# Fitting a nanobody to the helices of a TetR-like domain

How do you cover a patch of hydrocarbon that is bordered by charge? That was the problem posed by our target, a TetR-like C-terminal domain-containing protein from Actinomycetes. Its site was mostly helical, with alanines and leucines lying beside aspartate, glutamate and arginine. Burying nonpolar surface is usually favorable, but burying a charge without a partner is costly.

The target sequence: DIESPYDLVEAAIESAAVTTTTPRYRALVARVYGSAVSHPGLMAVYWNRYILPRRELAARLLARARECGTVAADTDCDVAIDMMVGAITYRVLQPDPPDIDEMRRYLRAVYRRVGLLA

The starting nanobody: QVQLVESGGGSVQAGGSLRLSCAASGVTGIIVKMGWFRQAPGKQREFVAAIGSIRGRIYYADSVKGRFTITRDNAKNTMYLQMDSLKPEDTAVYYCNALILSRGYRFERYWGQGTQVTVSS

This is the structural model for those sequences.
Amino acid sequence: DIESPYDLVEAAIESAAVTTTTPRYRALVARVYGSAVSHPGLMAVYWNRYILPRRELAARLLARARECGTVAADTDCDVAIDMMVGAITYRVLQPDPPDIDEMRRYLRAVYRRVGLLA
Amino acid sequence: QVQLVESGGGSVQAGGSLRLSCAASGVTGIIVKMGWFRQAPGKQREFVAAIGSIRGRIYYADSVKGRFTITRDNAKNTMYLQMDSLKPEDTAVYYCNALILSRGYRFERYWGQGTQVTVSS
């Protein structure tokens, strides 16, 4: 198999790990989520600019996994995507945030749970 | 923009060896994998070998297993194809290929211009 879906997923994980383990990213997430109710316009901008492209990538990976049979055809993709995006958000806001290697391991475990990795 | 530059092609007698290199430049996203395809005159382009950039998973076409070895140097964004025990059937233009996850979260495929490998009997 010259184009394994797992290679695509590994690249997505690497992209996320590089981006989300910076202090700049953690500060941004904390600000936006902490003010989502009081300043919903800020959340809306953040959602459209930063969240949606990651959700679209996750959706494409899930669609490919369905085609390959590694994810069940009846998988609730919106929930699976919420699990993947939410895990990143929750993990970076914990008191002891991960370094890049810890985030790589964490995301592999998350993606394995939703069926995108074996 | 992304450029792939092959080198190392040439002419060799059957049983000989060649080492191809492919250097990637202008990459702003994540290289997913790099690989080699080849095309002989009058034939369709066929897969030869590939290596994943993150986990290093290696893939070979059956026709080259045991004779060709693919490796990478991620620091230089360069991959290599060591071709041993070459046969006249290996004669082809060899194309470097890279699959890249762009900063816009799209998978994009890039090709080099090719390098000629000629194996004479």

Residues are numbered sequentially along each chain, without an antibody numbering scheme. Nothing here was measured: the structures were computed, and every effect on binding is a model's presumably reasonable guess.

In the starting model, the binder's CDR1 lay along the target helix running from D7 to S15. CDR2 met its acidic side, around D7 and E10, while CDR3 reached across to a second helix bearing R54 and L57. Framework residues F37 and F47 rested on the target's I2. At each step, a script edited the best design so far, the parent, and the variant was compared with it.

## Step 1: R55T

We begin in CDR2, where R55T made the modelled interaction stronger. The binder's arginine had packed against the target's E10 and R108, bringing two positive charges close together. Threonine kept the contact with E10, left R108 behind, and both touched and hydrogen-bonded to D7. Elsewhere, the binder's F37 picked up the target's D1.

The likely lesson is that an arginine can be poorly placed even beside an acid, if another base is nearby. Threonine plausibly removed a repulsion while giving a carboxylate a partner. This variant became the parent.

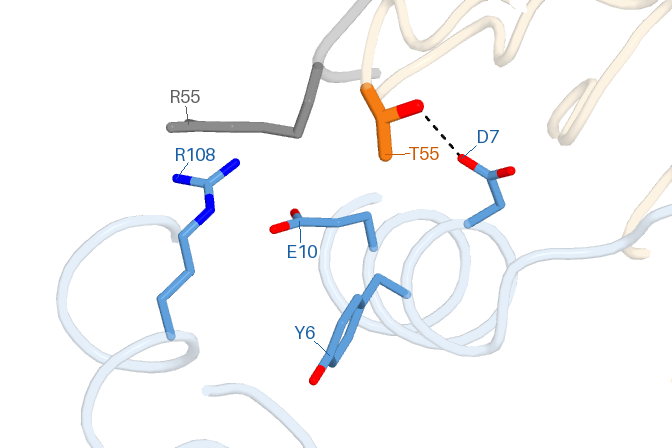
R55T beside the target's Y6, D7, E10 and R108, with the old side chain gray, the new one orange and target residues blue. Throughout, dashed lines are the polar contacts of just the one model drawn; a bond that most other predictions lack is treated as absent in the text.

## Step 2: Y105D

With Y105D, in CDR3, predicted affinity was far lower. The tyrosine had lain against the target's P53, R54 and L57, hydrogen-bonding to R54 and, through its own backbone, to R60. The aspartate variant could not be placed reliably on the target.

An acid might look attractive near arginines. But aspartate is short and costly to strip of water, and it probably could not replace a broad ring against proline and leucine. The parent stayed.

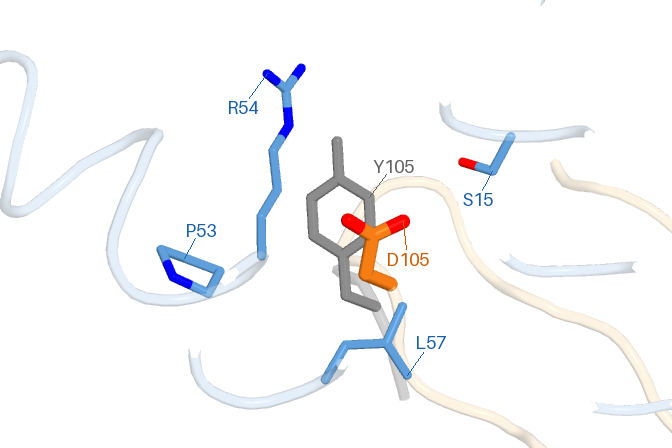
Y105D laid onto the parent's pose, near the target's P53, R54 and L57.

## Step 3: V32I, Y59R and Y105E

Together, V32I, Y59R and Y105E were far inferior by the score. In the parent, V32 of CDR1 touched the target's D7, L8 and A11, and Y59 of CDR2 touched S4 and hydrogen-bonded to D7. The variant had no dependable pose.

Another acid in place of the Y105 ring was a natural suspect. Still, isoleucine might have crowded the helix, or arginine might have failed to reproduce the bond made by Y59. The blame could not be divided, and all three edits were dropped.

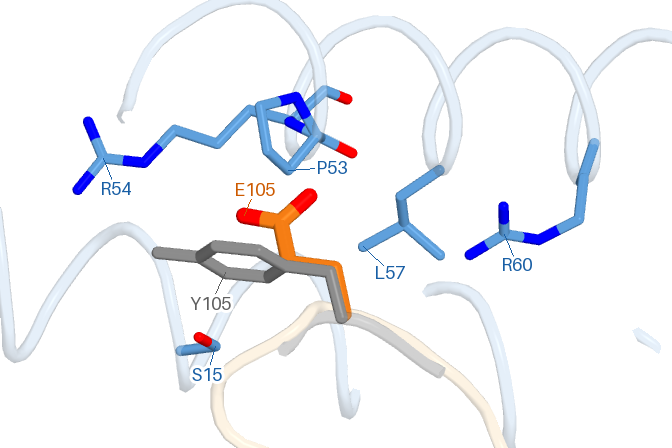
Y105E laid onto the parent's pose, with the target's P53, R54, L57 and R60.

## Step 4: I30V, S53R and R103L

The combination of I30V, S53R and R103L was more likely to bind, by the model. In CDR1, valine covered the same target residues as isoleucine had, A11, E14 and S15, with one carbon fewer. Position 53 in CDR2 and position 103 in CDR3 had no consistent contact with the target, before or after.

The contacts therefore did not explain the gain, and no single edit could claim it. All three went forward into the new parent.

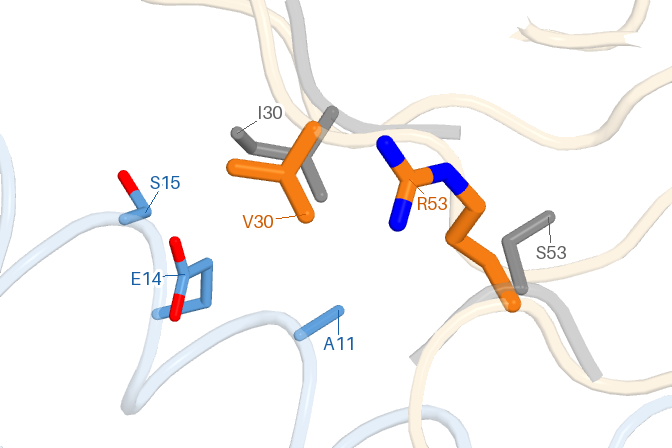
I30V and S53R, shown with the target's A11, E14 and S15.

## Step 5: T55L, Y105E and R109H

Next came T55L, Y105E and R109H, and the modelled interaction became much weaker. The parent's T55 had hydrogen-bonded to the target's D7, its Y105 had covered part of the second helix, and its R109, in CDR3, had formed salt bridges with D1 and E3. No convincing arrangement emerged for the variant.

Consider what was given up: a hydroxyl, an aromatic ring and, since histidine is mostly neutral, a positive charge. Any of these losses might have contributed. The parent was kept.

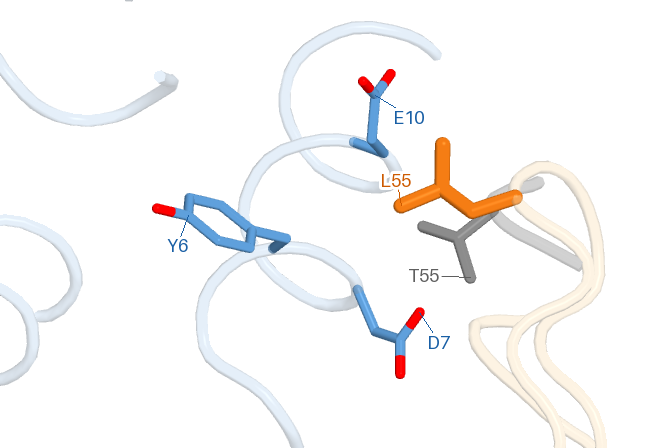
T55L laid onto the parent's pose, beside the target's Y6, D7 and E10.

## Step 6: L101I

L101I, in CDR3, was expected to hurt binding badly. Leucine had sat against the target's A11, A12 and L57, bridging the two helices, and with isoleucine the model lost confidence in the complex.

These side chains are isomers, so greasiness alone could hardly be the explanation. Isoleucine branches right next to the backbone and leucine one carbon farther out, which suggests that the precise shape mattered. Leucine remained.

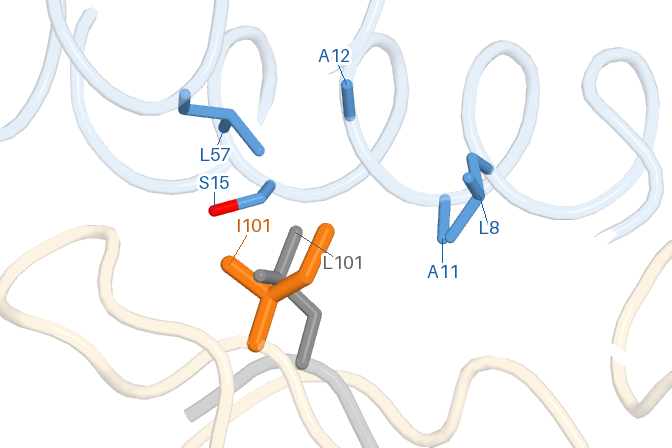
L101I among the target's L8, A11, A12, S15 and L57.

## Step 7: T55G

Back in CDR2, T55G left the design far less likely to bind, by the model, and without a reliable pose. Glycine had no side chain to supply threonine's hydrogen bond to the target's D7 or its packing on D7 and E10, and it may also have loosened the loop.

Merely being rid of the original arginine was apparently not enough, since the position seemed to need some contact with this acidic patch. Threonine was retained.

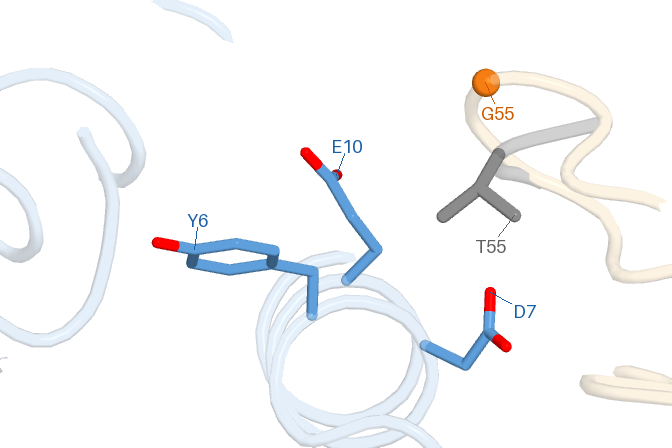
T55G laid onto the parent's pose, near the target's Y6, D7 and E10.

## Step 8: L101F

Predicted affinity was much lower with L101F. Where the binder's leucine had fitted against the target's A11, A12 and L57, phenylalanine yielded no trustworthy placement.

A rigid ring was probably too large for that space. Taken with the isoleucine result, this pointed to a nonpolar site that was particular about both size and branching. The edit was discarded.

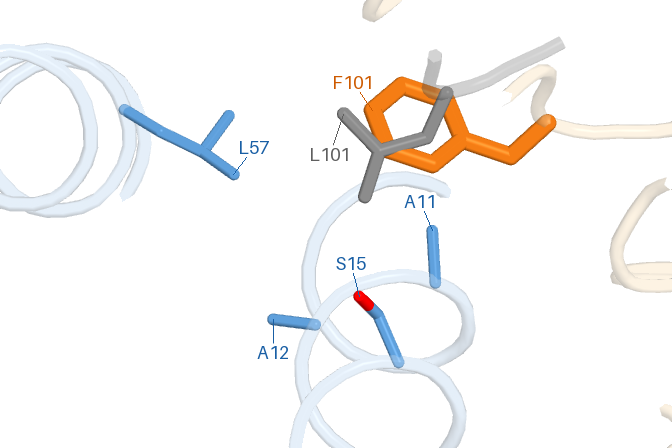
L101F beside the target's A11, A12, S15 and L57.

## Step 9: V32A

In CDR1, V32A was superior by the score. Valine had packed against the target's D7, L8 and A11, whereas alanine only grazed D7 and A11. The neighbors adjusted: the binder's F107 gained contact with A11, and Y59 regained contact with S4. There were apparent costs too, as the binder's R57 lost a hydrogen bond to S4 and its R106 came near the like-charged R60 of the target.

Why would a smaller side chain help? Perhaps valine had been a slight wedge, and trimming it let the surrounding residues settle. This design became the parent.

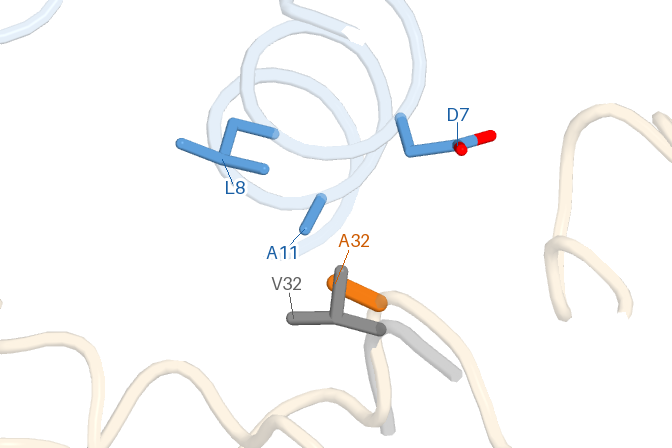
V32A facing the target's D7, L8 and A11.

## Step 10: G52S

G52S, in CDR2, greatly weakened the modelled interaction. Glycine had just brushed the target's D7, and the serine variant had no well-defined pose.

A hydroxyl could in principle bond to that aspartate, but only if there was room for it. There may have been none, or the loop may have needed a backbone shape that glycine adopts more easily. Glycine stayed.

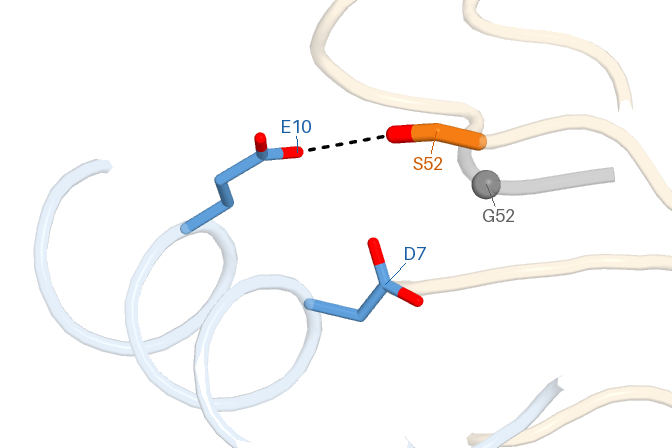
G52S next to the target's D7 and E10.

## Step 11: I54D, L101Y and Y105F

The set of I54D, L101Y and Y105F ranked far below the parent by the score, and the model could not position it with confidence. In the parent, I54 of CDR2 had packed on the target's E10 and E14, while L101 and Y105 both reached L57.

Aspartate would have placed a negative charge beside the glutamates, and tyrosine put a ring where phenylalanine had already fared poorly. With those suspects present, we learned little about removing the hydroxyl from Y105. None of the edits was kept.

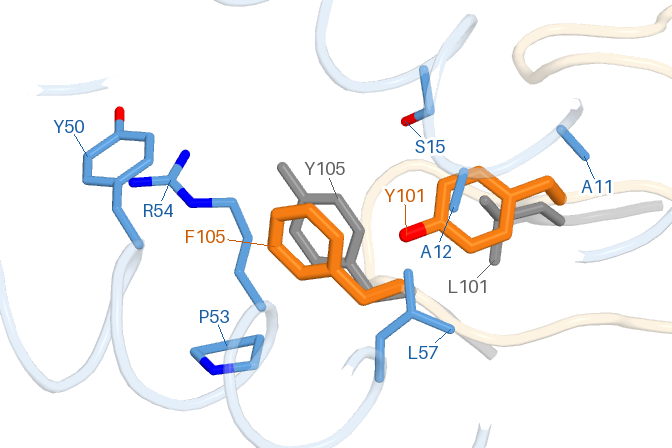
Y105F and L101Y laid onto the parent's pose, with the target's A11, A12, S15, Y50, P53, R54 and L57.

## Step 12: V30H

V30H, in CDR1, was expected to hurt severely. Valine had nestled against the target's A11, E14 and S15, but histidine left the placement uncertain.

Both isoleucine and valine had been accommodated here, so a flat, polar ring was probably a poor substitute for a branched hydrocarbon, even with a glutamate nearby. The parent was unchanged.

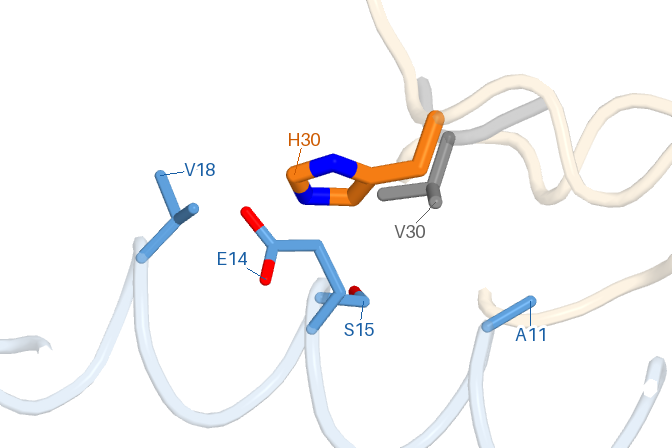
V30H laid onto the parent's pose, near the target's A11, E14, S15 and V18.

## Step 13: V30Y

At the same position, V30Y also gave a far lower predicted affinity. Valine's fit against the target's A11, E14 and S15 gave way to no credible pose.

Tyrosine offers more nonpolar surface than histidine, yet that did not rescue it. Ring bulk seemed the common problem, and valine was kept.

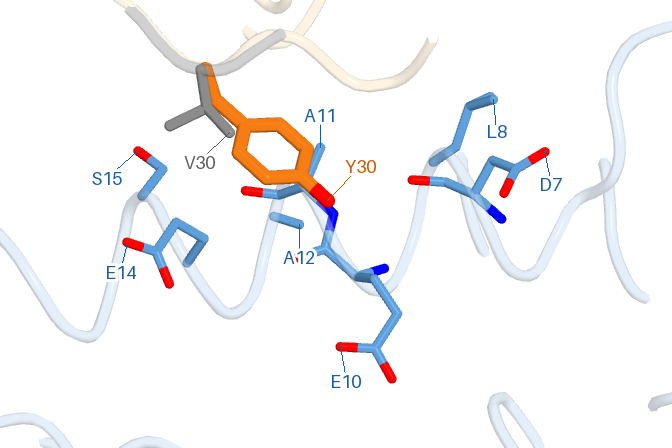
V30Y laid onto the parent's pose, along the target helix from D7 to S15.

## Step 14: R109L

With R109L, in CDR3, the modelled interaction was essentially unchanged. Arginine had formed a salt bridge with the target's E3, while leucine found no lasting contact. The binder's K33, in CDR1, took up a salt bridge with E3, but lost its packing there and its hydrogen bond to the backbone of I2. The binder's F37 also let go of I2.

The lysine may have compensated, or the original salt bridge may have been worth little. With no gain, the parent stood.

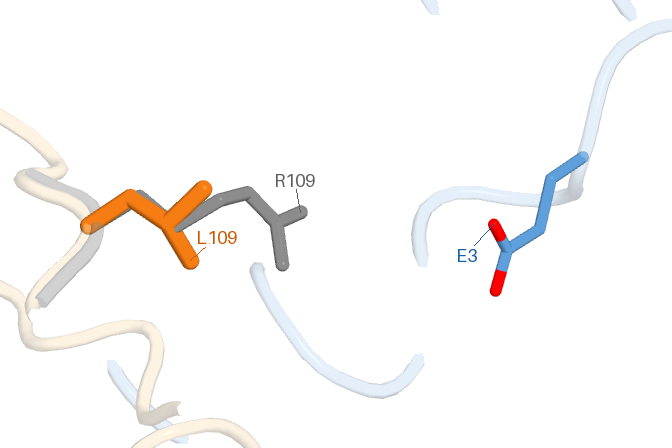
R109L near the target's E3.

## Step 15: K33R, R57D and L99M

A design carrying K33R, R57D and L99M was much less likely to bind, by the model, and had no settled pose. The parent's K33 had made a salt bridge with the target's D7, packed on E3 and D7, and hydrogen-bonded to the backbone of I2. R57 in CDR2 had only skimmed S4, Y6 and D7, and L99 in CDR3 had rested on L8.

Arginine might not have fitted the lysine's niche, aspartate might have been repelled by D7, and methionine might have packed less well. These effects could not be separated, and the edits were set aside.

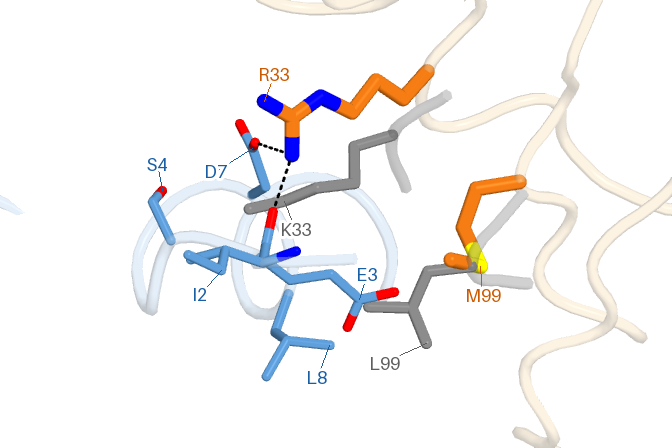
K33R and L99M with the target's I2, E3, S4, D7 and L8.

## Step 16: T55I

T55I, in CDR2, was far inferior by the score. Threonine had touched the target's D7 and E10 and donated a hydrogen bond to D7, whereas the isoleucine variant could not be confidently placed.

Isoleucine shares threonine's branching but is larger and wholly nonpolar. Only threonine and the original arginine had supported a pose here, which suggests that this acidic patch preferred a polar neighbor. The parent was kept.

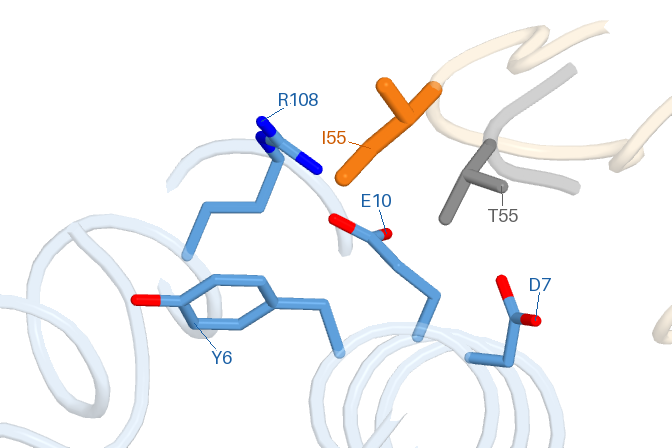
T55I beside the target's Y6, D7, E10 and R108.

## The resulting design

The best design overall came from step 9 and carried I30V, V32A, S53R, R55T and R103L. It was far superior to the start by the score, and its interface was predicted with confidence.

Its sequence: QVQLVESGGGSVQAGGSLRLSCAASGVTGVIAKMGWFRQAPGKQREFVAAIGRITGRIYYADSVKGRFTITRDNAKNTMYLQMDSLKPEDTAVYYCNALILSLGYRFERYWGQGTQVTVSS

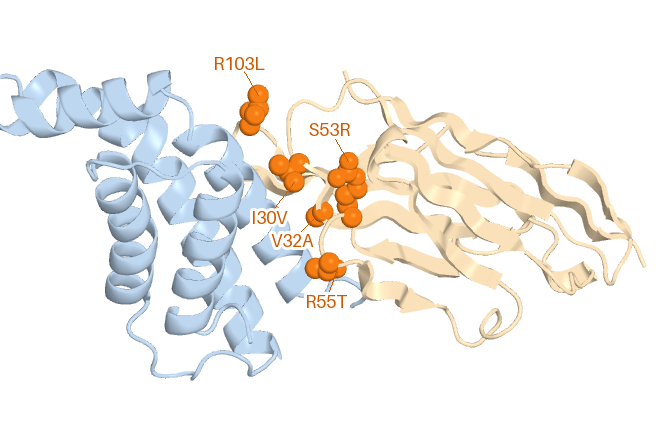
The final complex, with the target pale blue, the binder pale orange and the side chains that differ from the start as orange spheres.

## What this target wants

The predictions favored closely fitted nonpolar side chains over the target's helices. That meant a small branched residue at binder position 30, against A11, E14 and S15, and leucine at 101, against A11, A12 and L57. Y105 supplied a ring over P53, R54 and L57. L99 and F107 covered L8, I54 lay on E10 and E14, and F37 and F47 met I2, though none of these five was tested alone.

Around the target's D7, the models favored polar partners: threonine at binder position 55, alongside the retained K33 and Y59. Close to that aspartate they also preferred very small residues, with alanine at 32 and glycine at 52. The salt bridge from the binder's R109 appeared dispensable.

The predictions argued against rings at 30 and 101, isoleucine at 101, an acid at 105, serine at 52, and glycine or isoleucine at 55. They also hinted that a positive charge should be kept away from the target's R108.